The target is a DUF6953 family protein from Mycobacteriales, or possibly one domain of it. The site combines its N-terminal tail, the helix that follows, and a few nearby loop and helix residues.

Target sequence: MSTTKEDIACWMIKQFDDQRTISQYAMVTRIKKTFGPEWVYKNENGNPAIHKGVLAEFRKLHNGSIVWDKSYRQWKDTRNKEN

Starting nanobody: QVQLVETGGGSVQAGDSLTLSCAASERTSDFLRTGWYRQVPGKEREPVAALRWFLDTANYADSVEGRFTISRDNAKNTMYLRMSSLKPEDTAVYYCAALDISRSGKREEYWGQGTQVTVSS

Co-folded model of the target and the binder:
């Protein structure tokens, strides 16, 4: 089976199962190691970034429940995880 | 170690309906993707339908869209492929499959042994 953008996006959601906060740098590192360098790049500011199609799928999956914090360049999971 | 077992295959006539089942030995709710594939002898295995947990949506090959429906029953750890308006071209061995990639990046692919579907004119 070939890896798809949707697979990576689903896998990104799973990264928050036991962490509330994950930085973009950490997520890019995990994606590069797990799926390869073609899914990541450096943006015009020199910052690590995730394939835009993957991010689009990721946003669909969490539907606003995982919030981007621009100041710290990190995602914060706001979902209720009481069980 | 997850085991997948297909049932429900058989011989039918064109236009008939048939439902395949895939029972999993363990809970499948954590899988990134589950789905059905089929293979005609001498050809490569091809995707038929996929179900994604997080999107609550299904995707279908163009050749089966509108005729086949993938679904699941979480209580029974079972997924289904309901095949309607069957054509001789749907004759193949049908495999269920599941994909998981752990948080640490370990890839696990699970496949059933396959079930034969034969559609006569």
């Amino acid at each position: 089976m070939s890896t798809t953008k949707e697979d990576i996006a689903c896998w990104m959601i799973k990264q928050f199962d036991d962490q509330r906060t994950i930085s973009q740098y950490a997520m890019v590192t995990r994606i590069k190691k797990t799926f390869g360098p073609e899914w990541v790049y450096k943006n015009e500011n020199g910052n690590p970034a995730i394939h835009k199609g993957v991010l689009a799928e990721f946003r669909k999956l969490h539907n606003g429940s995982i919030v981007w914090d621009k100041s710290y360049r990190q995602w914060k999971d706001t979902r209720n995880k009481e069980n | 170690q997850v085991q997948l077992v297909e049932t429900g295959g058989g011989s039918v006539q064109a236009g008939d309906s048939l439902t395949l089942s895939c029972a999993a030995s363990e809970r499948t709710s954590d899988f990134l993707r589950t789905g059905w594939y089929r293979q005609v002898p001498g050809k490569e295995r091809e995707p038929v339908a996929a179900l994604r947990w997080f999107l609550d949506t299904a995707n279908y090959a163009d050749s089966v869209e509108g005729r086949f429906t993938i679904s699941r029953d979480n209580a029974k750890n079972t997924m289904y492929l309901r095949m309607s308006s069957l054509k001789p071209e749907d004759t193949a061995v049908y495999y269920c499959a599941a994909l998981d990639i752990s948080r640490s990046g370990k890839r696990e692919e699970y496949w059933g042994q396959g079930t034969q579907v034969t559609v006569s004119s």

Numbering runs sequentially along each chain, with no antibody scheme. Nothing here was measured: all structures and binding effects are computational predictions. Each mutant was built on, and compared with, the best design so far, called the parent sequence.

## Mutant 1: F54M+I101M

Phe54 in CDR2 rested on target Ile13 and Leu61, and Ile101 in CDR3 on target Trp11 and Phe35. Swapping both for methionine was a large predicted loss for binding. Met101 kept its partners, but Met54 reached only Leu61, and binder Arg52 lost its salt bridge to target Asp7. Flexible chains may fill these hydrophobic spots less well.

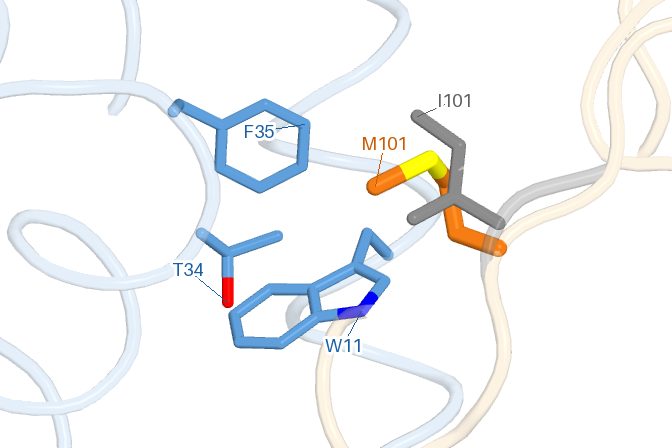
I101M by target Trp11, Thr34 and Phe35, with the old side chain gray, the new one orange and the target blue. These views use one predicted model apiece and draw its polar contacts as dashes; only those that persist from model to model count as bonds in the text.

## Mutant 2: D100T+R103P

In CDR3, Asp100 paired with target Lys14, while Arg103 touched target Lys14 and Gln15 and paired with Asp18. Following these swaps, predicted binding was much weaker. Neither new residue held the target, and binder Ser102 lost its backbone hydrogen bond to target Trp11. Lost charges or a proline-distorted loop could be responsible.

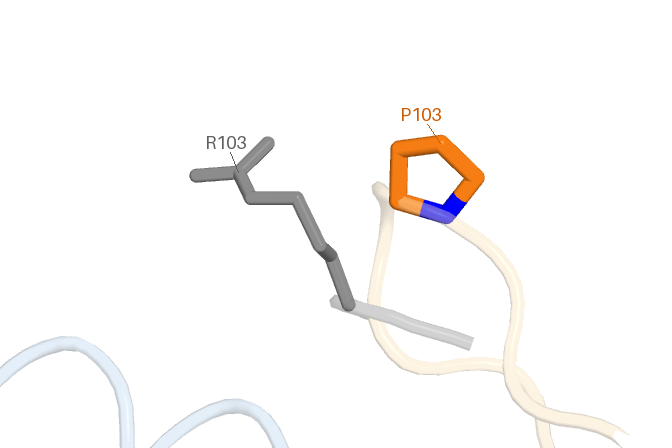
R103P, with the old binder overlaid on the new pose.

## Mutant 3: R33F

Arg33 in CDR1 lay against target Met1, hydrogen-bonded to the Ser2 backbone and formed a salt bridge with Asp7. The R33F form performed far worse than the parent sequence in the prediction. No reliable pose emerged, plausibly because phenylalanine cannot make those polar contacts.

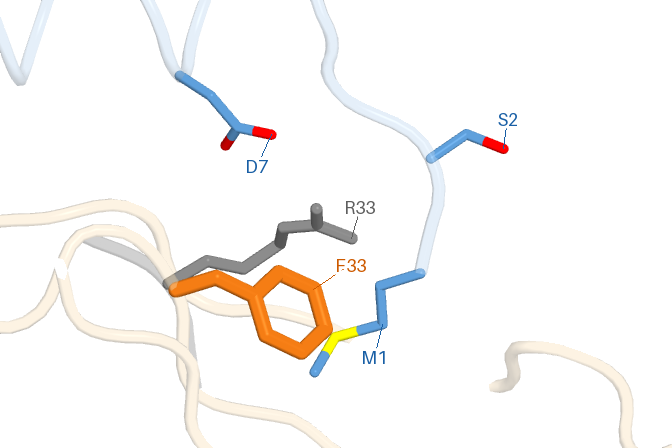
R33F laid onto the earlier pose, by target Met1, Ser2 and Asp7.

## Mutant 4: R107Y

Arg107 in CDR3 hydrogen-bonded to the target's Met1 backbone and Thr3. Tyrosine was a heavy computed loss. The binder's placement became uncertain, suggesting that a rigid ring cannot follow the tail as arginine does.

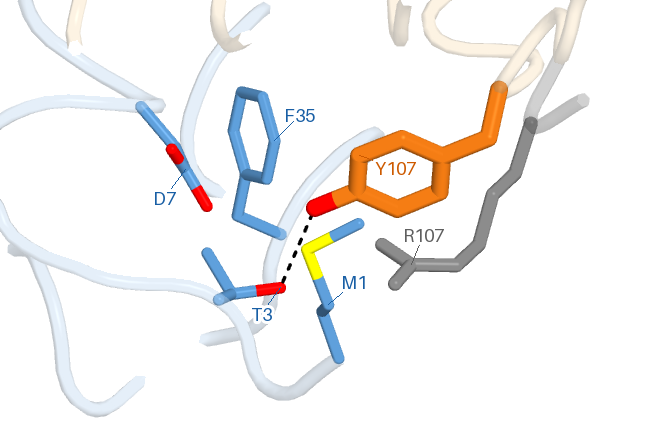
R107Y near target Met1, Thr3 and Asp7.

## Mutant 5: A98I

Ala98 in CDR3 only grazed target Met1. After A98I, the nanobody was predicted to bind far more weakly. Ile98 found no lasting partner, and the binder moved, breaking its Arg33 bond to target Ser2 and its Arg52 bridge to target Asp7. There may be little room here.

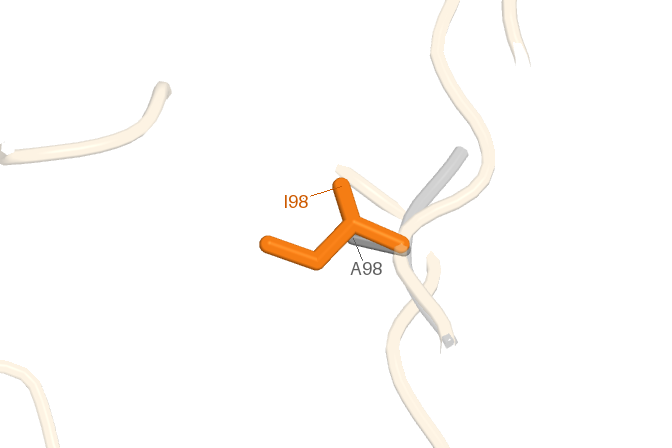
A98I, with the old binder overlaid on the new pose.

## Mutant 6: R103E

This swap reversed the charge of binder Arg103, the partner of target Asp18. The modelled mutant performed worse than the parent sequence. Glu103 made only a backbone hydrogen bond to target Trp11, and the shifted pose separated binder Arg33 from target Ser2 and Asp7. Repulsion from Asp18 is a likely cause.

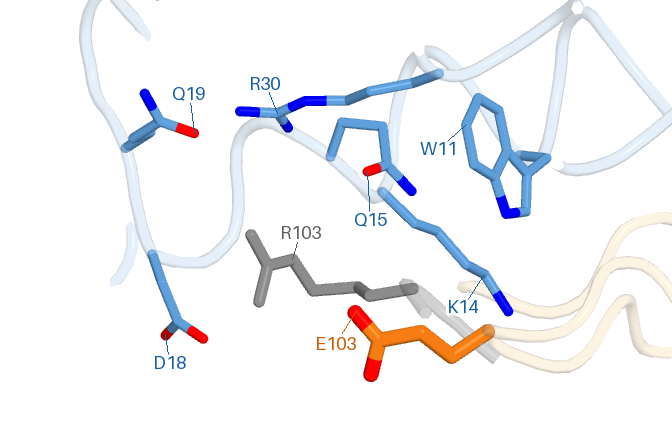
R103E among target Trp11, Lys14, Gln15 and Asp18.

## Mutant 7: S102A+R103T

Binder Ser102 and Arg103 made backbone hydrogen bonds to target Trp11 and Gln15, respectively. The pair of swaps was roughly binding-neutral in the prediction and was not kept. Both bonds survived while the Asp18 salt bridge disappeared, suggesting that the backbone does much of the work here.

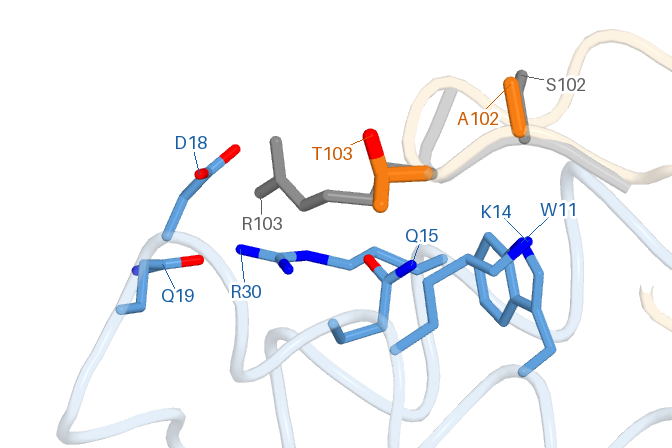
S102A+R103T by target Trp11, Gln15 and Asp18.

## Mutant 8: R33Y

Binder Arg33, which held target Met1, Ser2 and Asp7, became tyrosine. Following this swap, computed binding was far weaker. No trustworthy pose was found, so a hydroxyl on the ring apparently could not replace arginine's charge and reach.

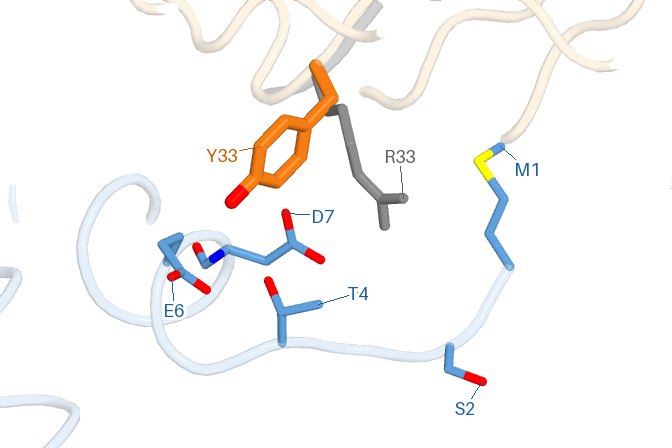
R33Y laid onto the earlier pose, by target Met1, Ser2 and Asp7.

## Mutant 9: D30L+L32H

In CDR1, Asp30 made a backbone hydrogen bond to target Lys14, and Leu32 sat on target Cys10 and Trp11. This form was predicted to fare far worse than the parent sequence. Its pose was unresolved. Polar histidine may suit that hydrophobic patch poorly, though either swap could be responsible.

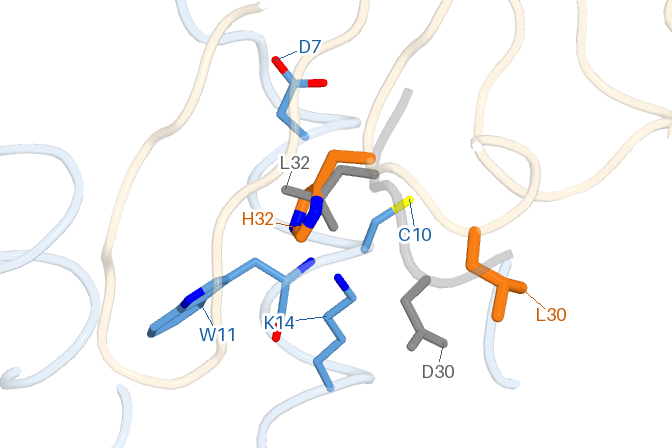
D30L+L32H near target Cys10, Trp11 and Lys14.

## Mutant 10: D30W

Binder Asp30, with its backbone bond to target Lys14, was now changed alone. Tryptophan was a predicted loss for binding. It leaned on Lys14, but the binder shifted, taking Leu32 off target Trp11 and Arg33 off target Asp7. Its bulk probably displaced more useful contacts.

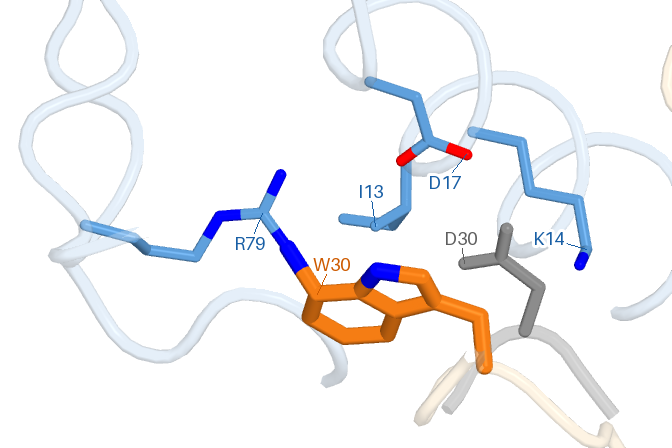
D30W by target Ile13, Lys14 and Asp17, with the old binder overlaid on the new pose.

## Mutant 11: E109M

Glu109 in CDR3 lay against target Met1. With methionine there, the nanobody was expected to bind much more weakly. No dependable pose remained. Packing alone does not explain this, but the acid may complement the target's positive amino terminus.

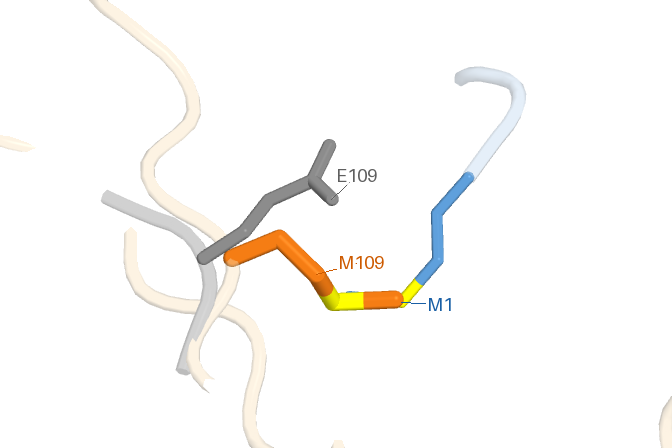
E109M laid onto the earlier pose, by target Met1.

## Mutant 12: S102Y+E109Y

Binder Ser102 bonded through its backbone to target Trp11, and Glu109 flanked target Met1. The double tyrosine form fell far below the parent sequence in the prediction. It could not be placed with confidence, perhaps because of crowding or, again, the missing acid.

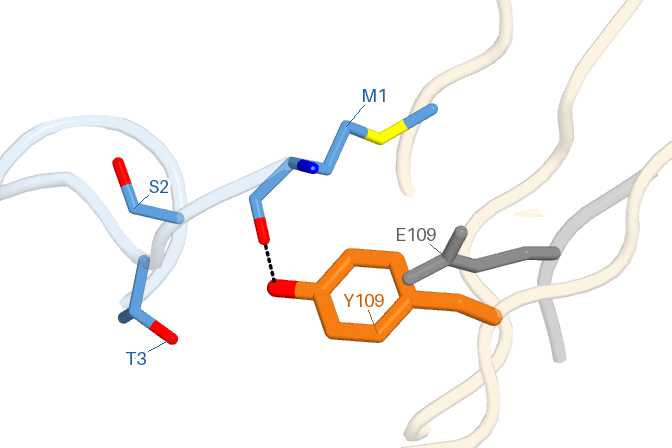
E109Y by target Met1, Ser2 and Thr3.

## Mutant 13: R52Y

Arg52 in CDR2 hydrogen-bonded to target Thr4, touched Glu6 and paired with Asp7. R52Y was a predicted gain for binding and became the parent sequence. Tyr52 kept the Thr4 bond and lay across Glu6, Asp7 and Cys10, while binder Leu32 and Ile101 picked up target Lys14. Broader packing seems to have outweighed the lost salt bridge.

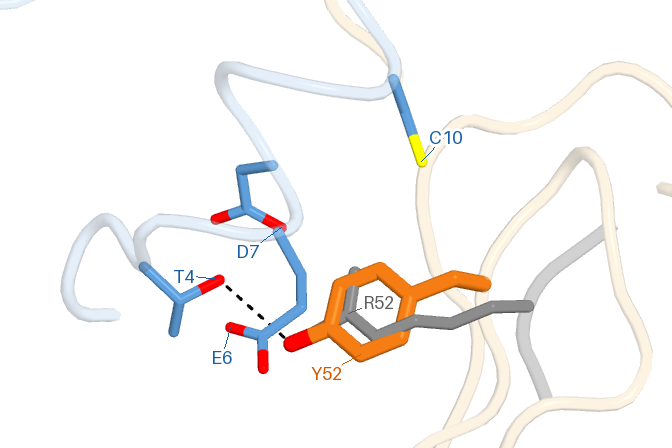
R52Y against target Thr4, Glu6, Asp7 and Cys10.

## Mutant 14: L32K+S102A

Binder Leu32 now touched target Asp7, Cys10, Trp11 and Lys14, and Ser102 still bonded to Trp11. After both swaps, modelled binding was far weaker. Lys32 formed salt bridges with target Glu6 and Asp7 but left Trp11, and Ala102 lost the backbone bond. Since mutant 7 tolerated Ala102, losing leucine's packing is the likelier cause.

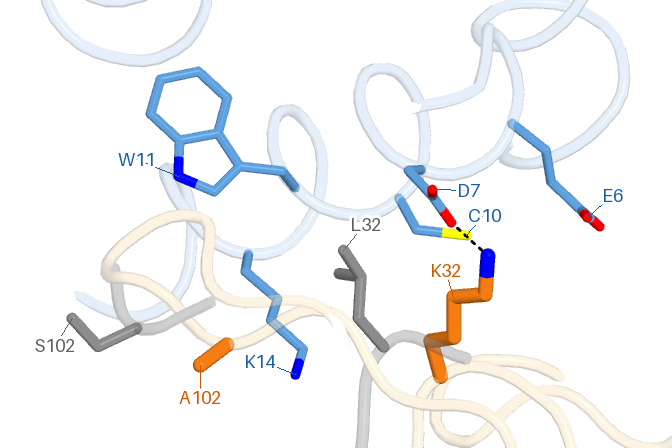
L32K+S102A near target Glu6, Asp7, Cys10 and Trp11.

## Mutant 15: L55A+R103K

Leu55 in CDR2 touched target Leu61, while Arg103 engaged target Lys14, Gln15 and Asp18. In the prediction, this form outperformed the parent sequence and replaced it. Lys103 preserved the Gln15 backbone bond and the Asp18 salt bridge, whereas Ala55 made no lasting contact. The contacts do not explain the gain, and neither swap was tested alone.

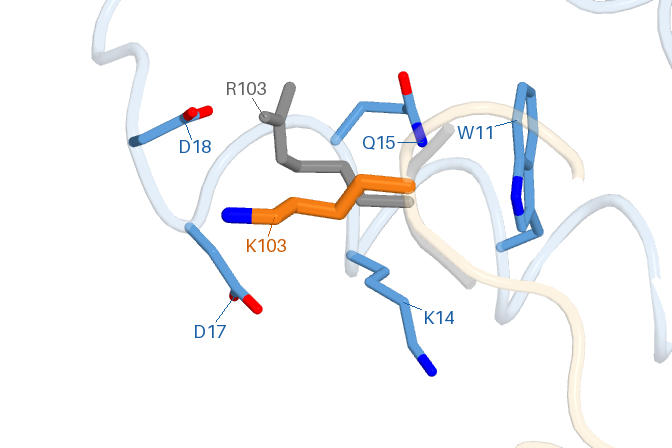
R103K by target Lys14, Gln15 and Asp18.

## Mutant 16: S29A+W53I

Ser29 in CDR1 had no regular partner, and Trp53 in CDR2 covered target Ile13 and Lys14. Together the swaps were a computed gain, and both were carried forward. Ala29 stayed free, Ile53 settled on target Cys10, and binder Phe54 traded target Leu61 for Cys10 and Lys14. A smaller residue at 53 may have let CDR2 fit the helix better, though its effect was not isolated.

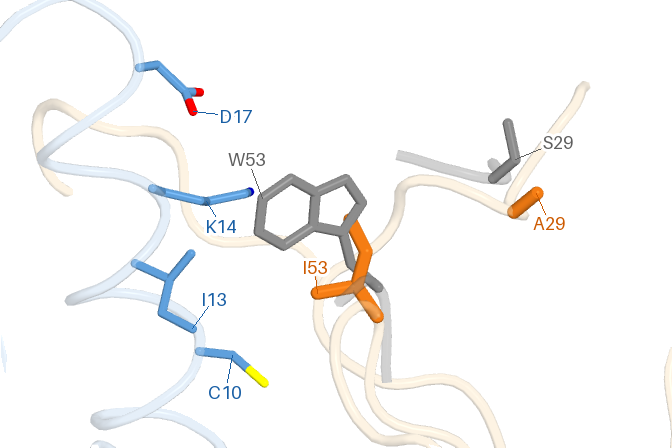
S29A+W53I near target Cys10, Ile13 and Lys14.

## Mutant 17: K103T

Binder Lys103 bonded through its backbone to target Gln15 and paired with Asp18. Following K103T, predicted binding was about as strong as before, and lysine stayed. Thr103 kept the backbone bond and touched target Lys14, again suggesting that this salt bridge is optional.

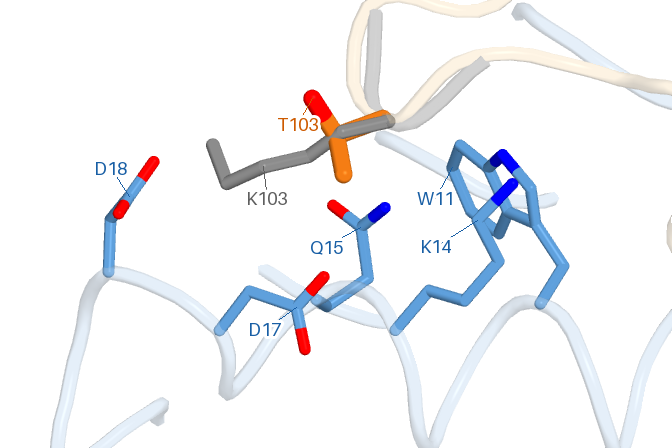
K103T by target Lys14, Gln15 and Asp18.

## Mutant 18: Y52N+A98R

Binder Tyr52 spanned target Thr4, Glu6, Asp7 and Cys10, while Ala98 brushed Met1. This form was predicted to perform far worse than the parent sequence. The binder slid, bringing Asn52 to target Leu61 and pulling Leu32 off target Trp11, and Arg98 found no partner. Losing the ring and crowding position 98 could both have contributed.

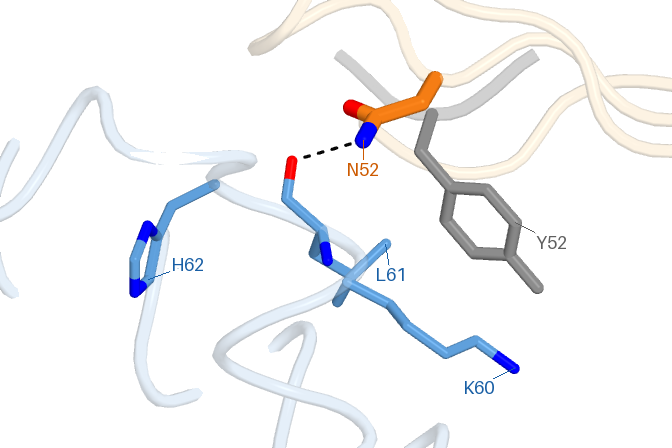
Y52N by target Lys60, Leu61 and His62, with the old binder overlaid on the new pose.

## Mutant 19: R33Y

Binder Arg33 still held target Met1, Ser2 and Asp7 when tyrosine was tried in the updated parent sequence. The swap was a large predicted loss. Again no credible pose emerged, so the remodelled CDR2 apparently could not compensate.

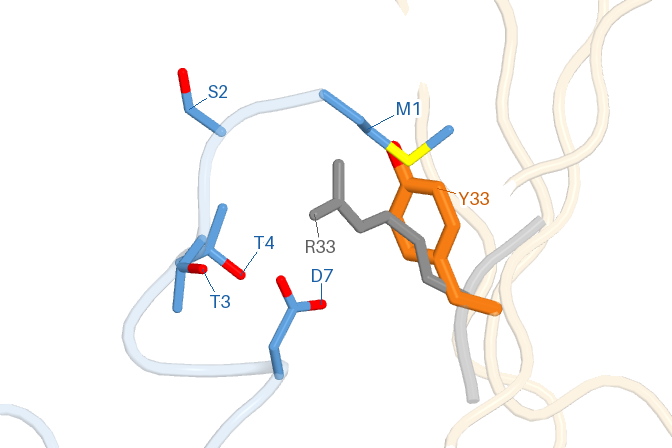
R33Y laid onto the earlier pose, by target Met1, Ser2 and Asp7.

## What this target wants

The best design was mutant 16, carrying S29A+R52Y+W53I+L55A+R103K. It was predicted to bind far better than the starting nanobody, with a confidently modelled interface.

Final sequence: QVQLVETGGGSVQAGDSLTLSCAASERTADFLRTGWYRQVPGKEREPVAALYIFADTANYADSVEGRFTISRDNAKNTMYLRMSSLKPEDTAVYYCAALDISKSGKREEYWGQGTQVTVSS

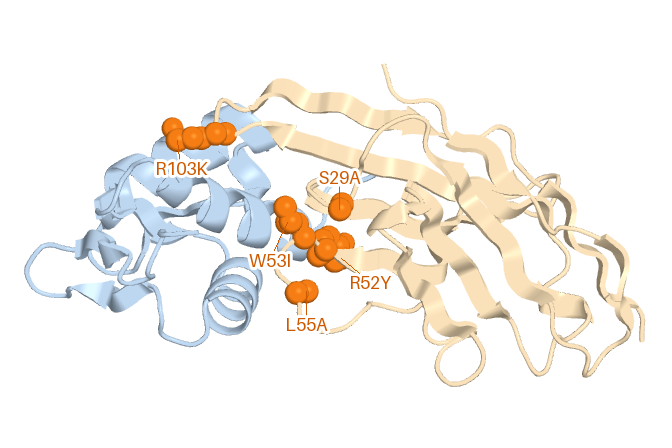
The final complex, with the target pale blue, the binder pale orange and changed side chains as orange spheres.

At the target's tail, the predictions favor charged, hydrogen-bonding side chains: binder Arg33 reaching target Ser2 and Asp7, and Arg107 and Glu109 holding the Met1 backbone. Binder Tyr37, Leu99 and Trp111 pack around Met1.

Along the helix, they favor hydrophobic packing, with binder Leu32 on target Cys10 and Trp11, Ile53 and Phe54 around Cys10, and Ile101 on Trp11 and Phe35. Tyrosine suits binder position 52, where it both packs and bonds to target Thr4. Binder Asp100 pairs with target Lys14, while positions 102 and 103 seem to work mainly through their backbones, with lysine or threonine acceptable at 103.

The predictions argue against aromatic rings at binder positions 33 and 107, bulk at 30 and 98, an acid at 103 and removing the acid at 109. Polar residues at 32 and proline at 103 also look risky, though they were tried only alongside other swaps.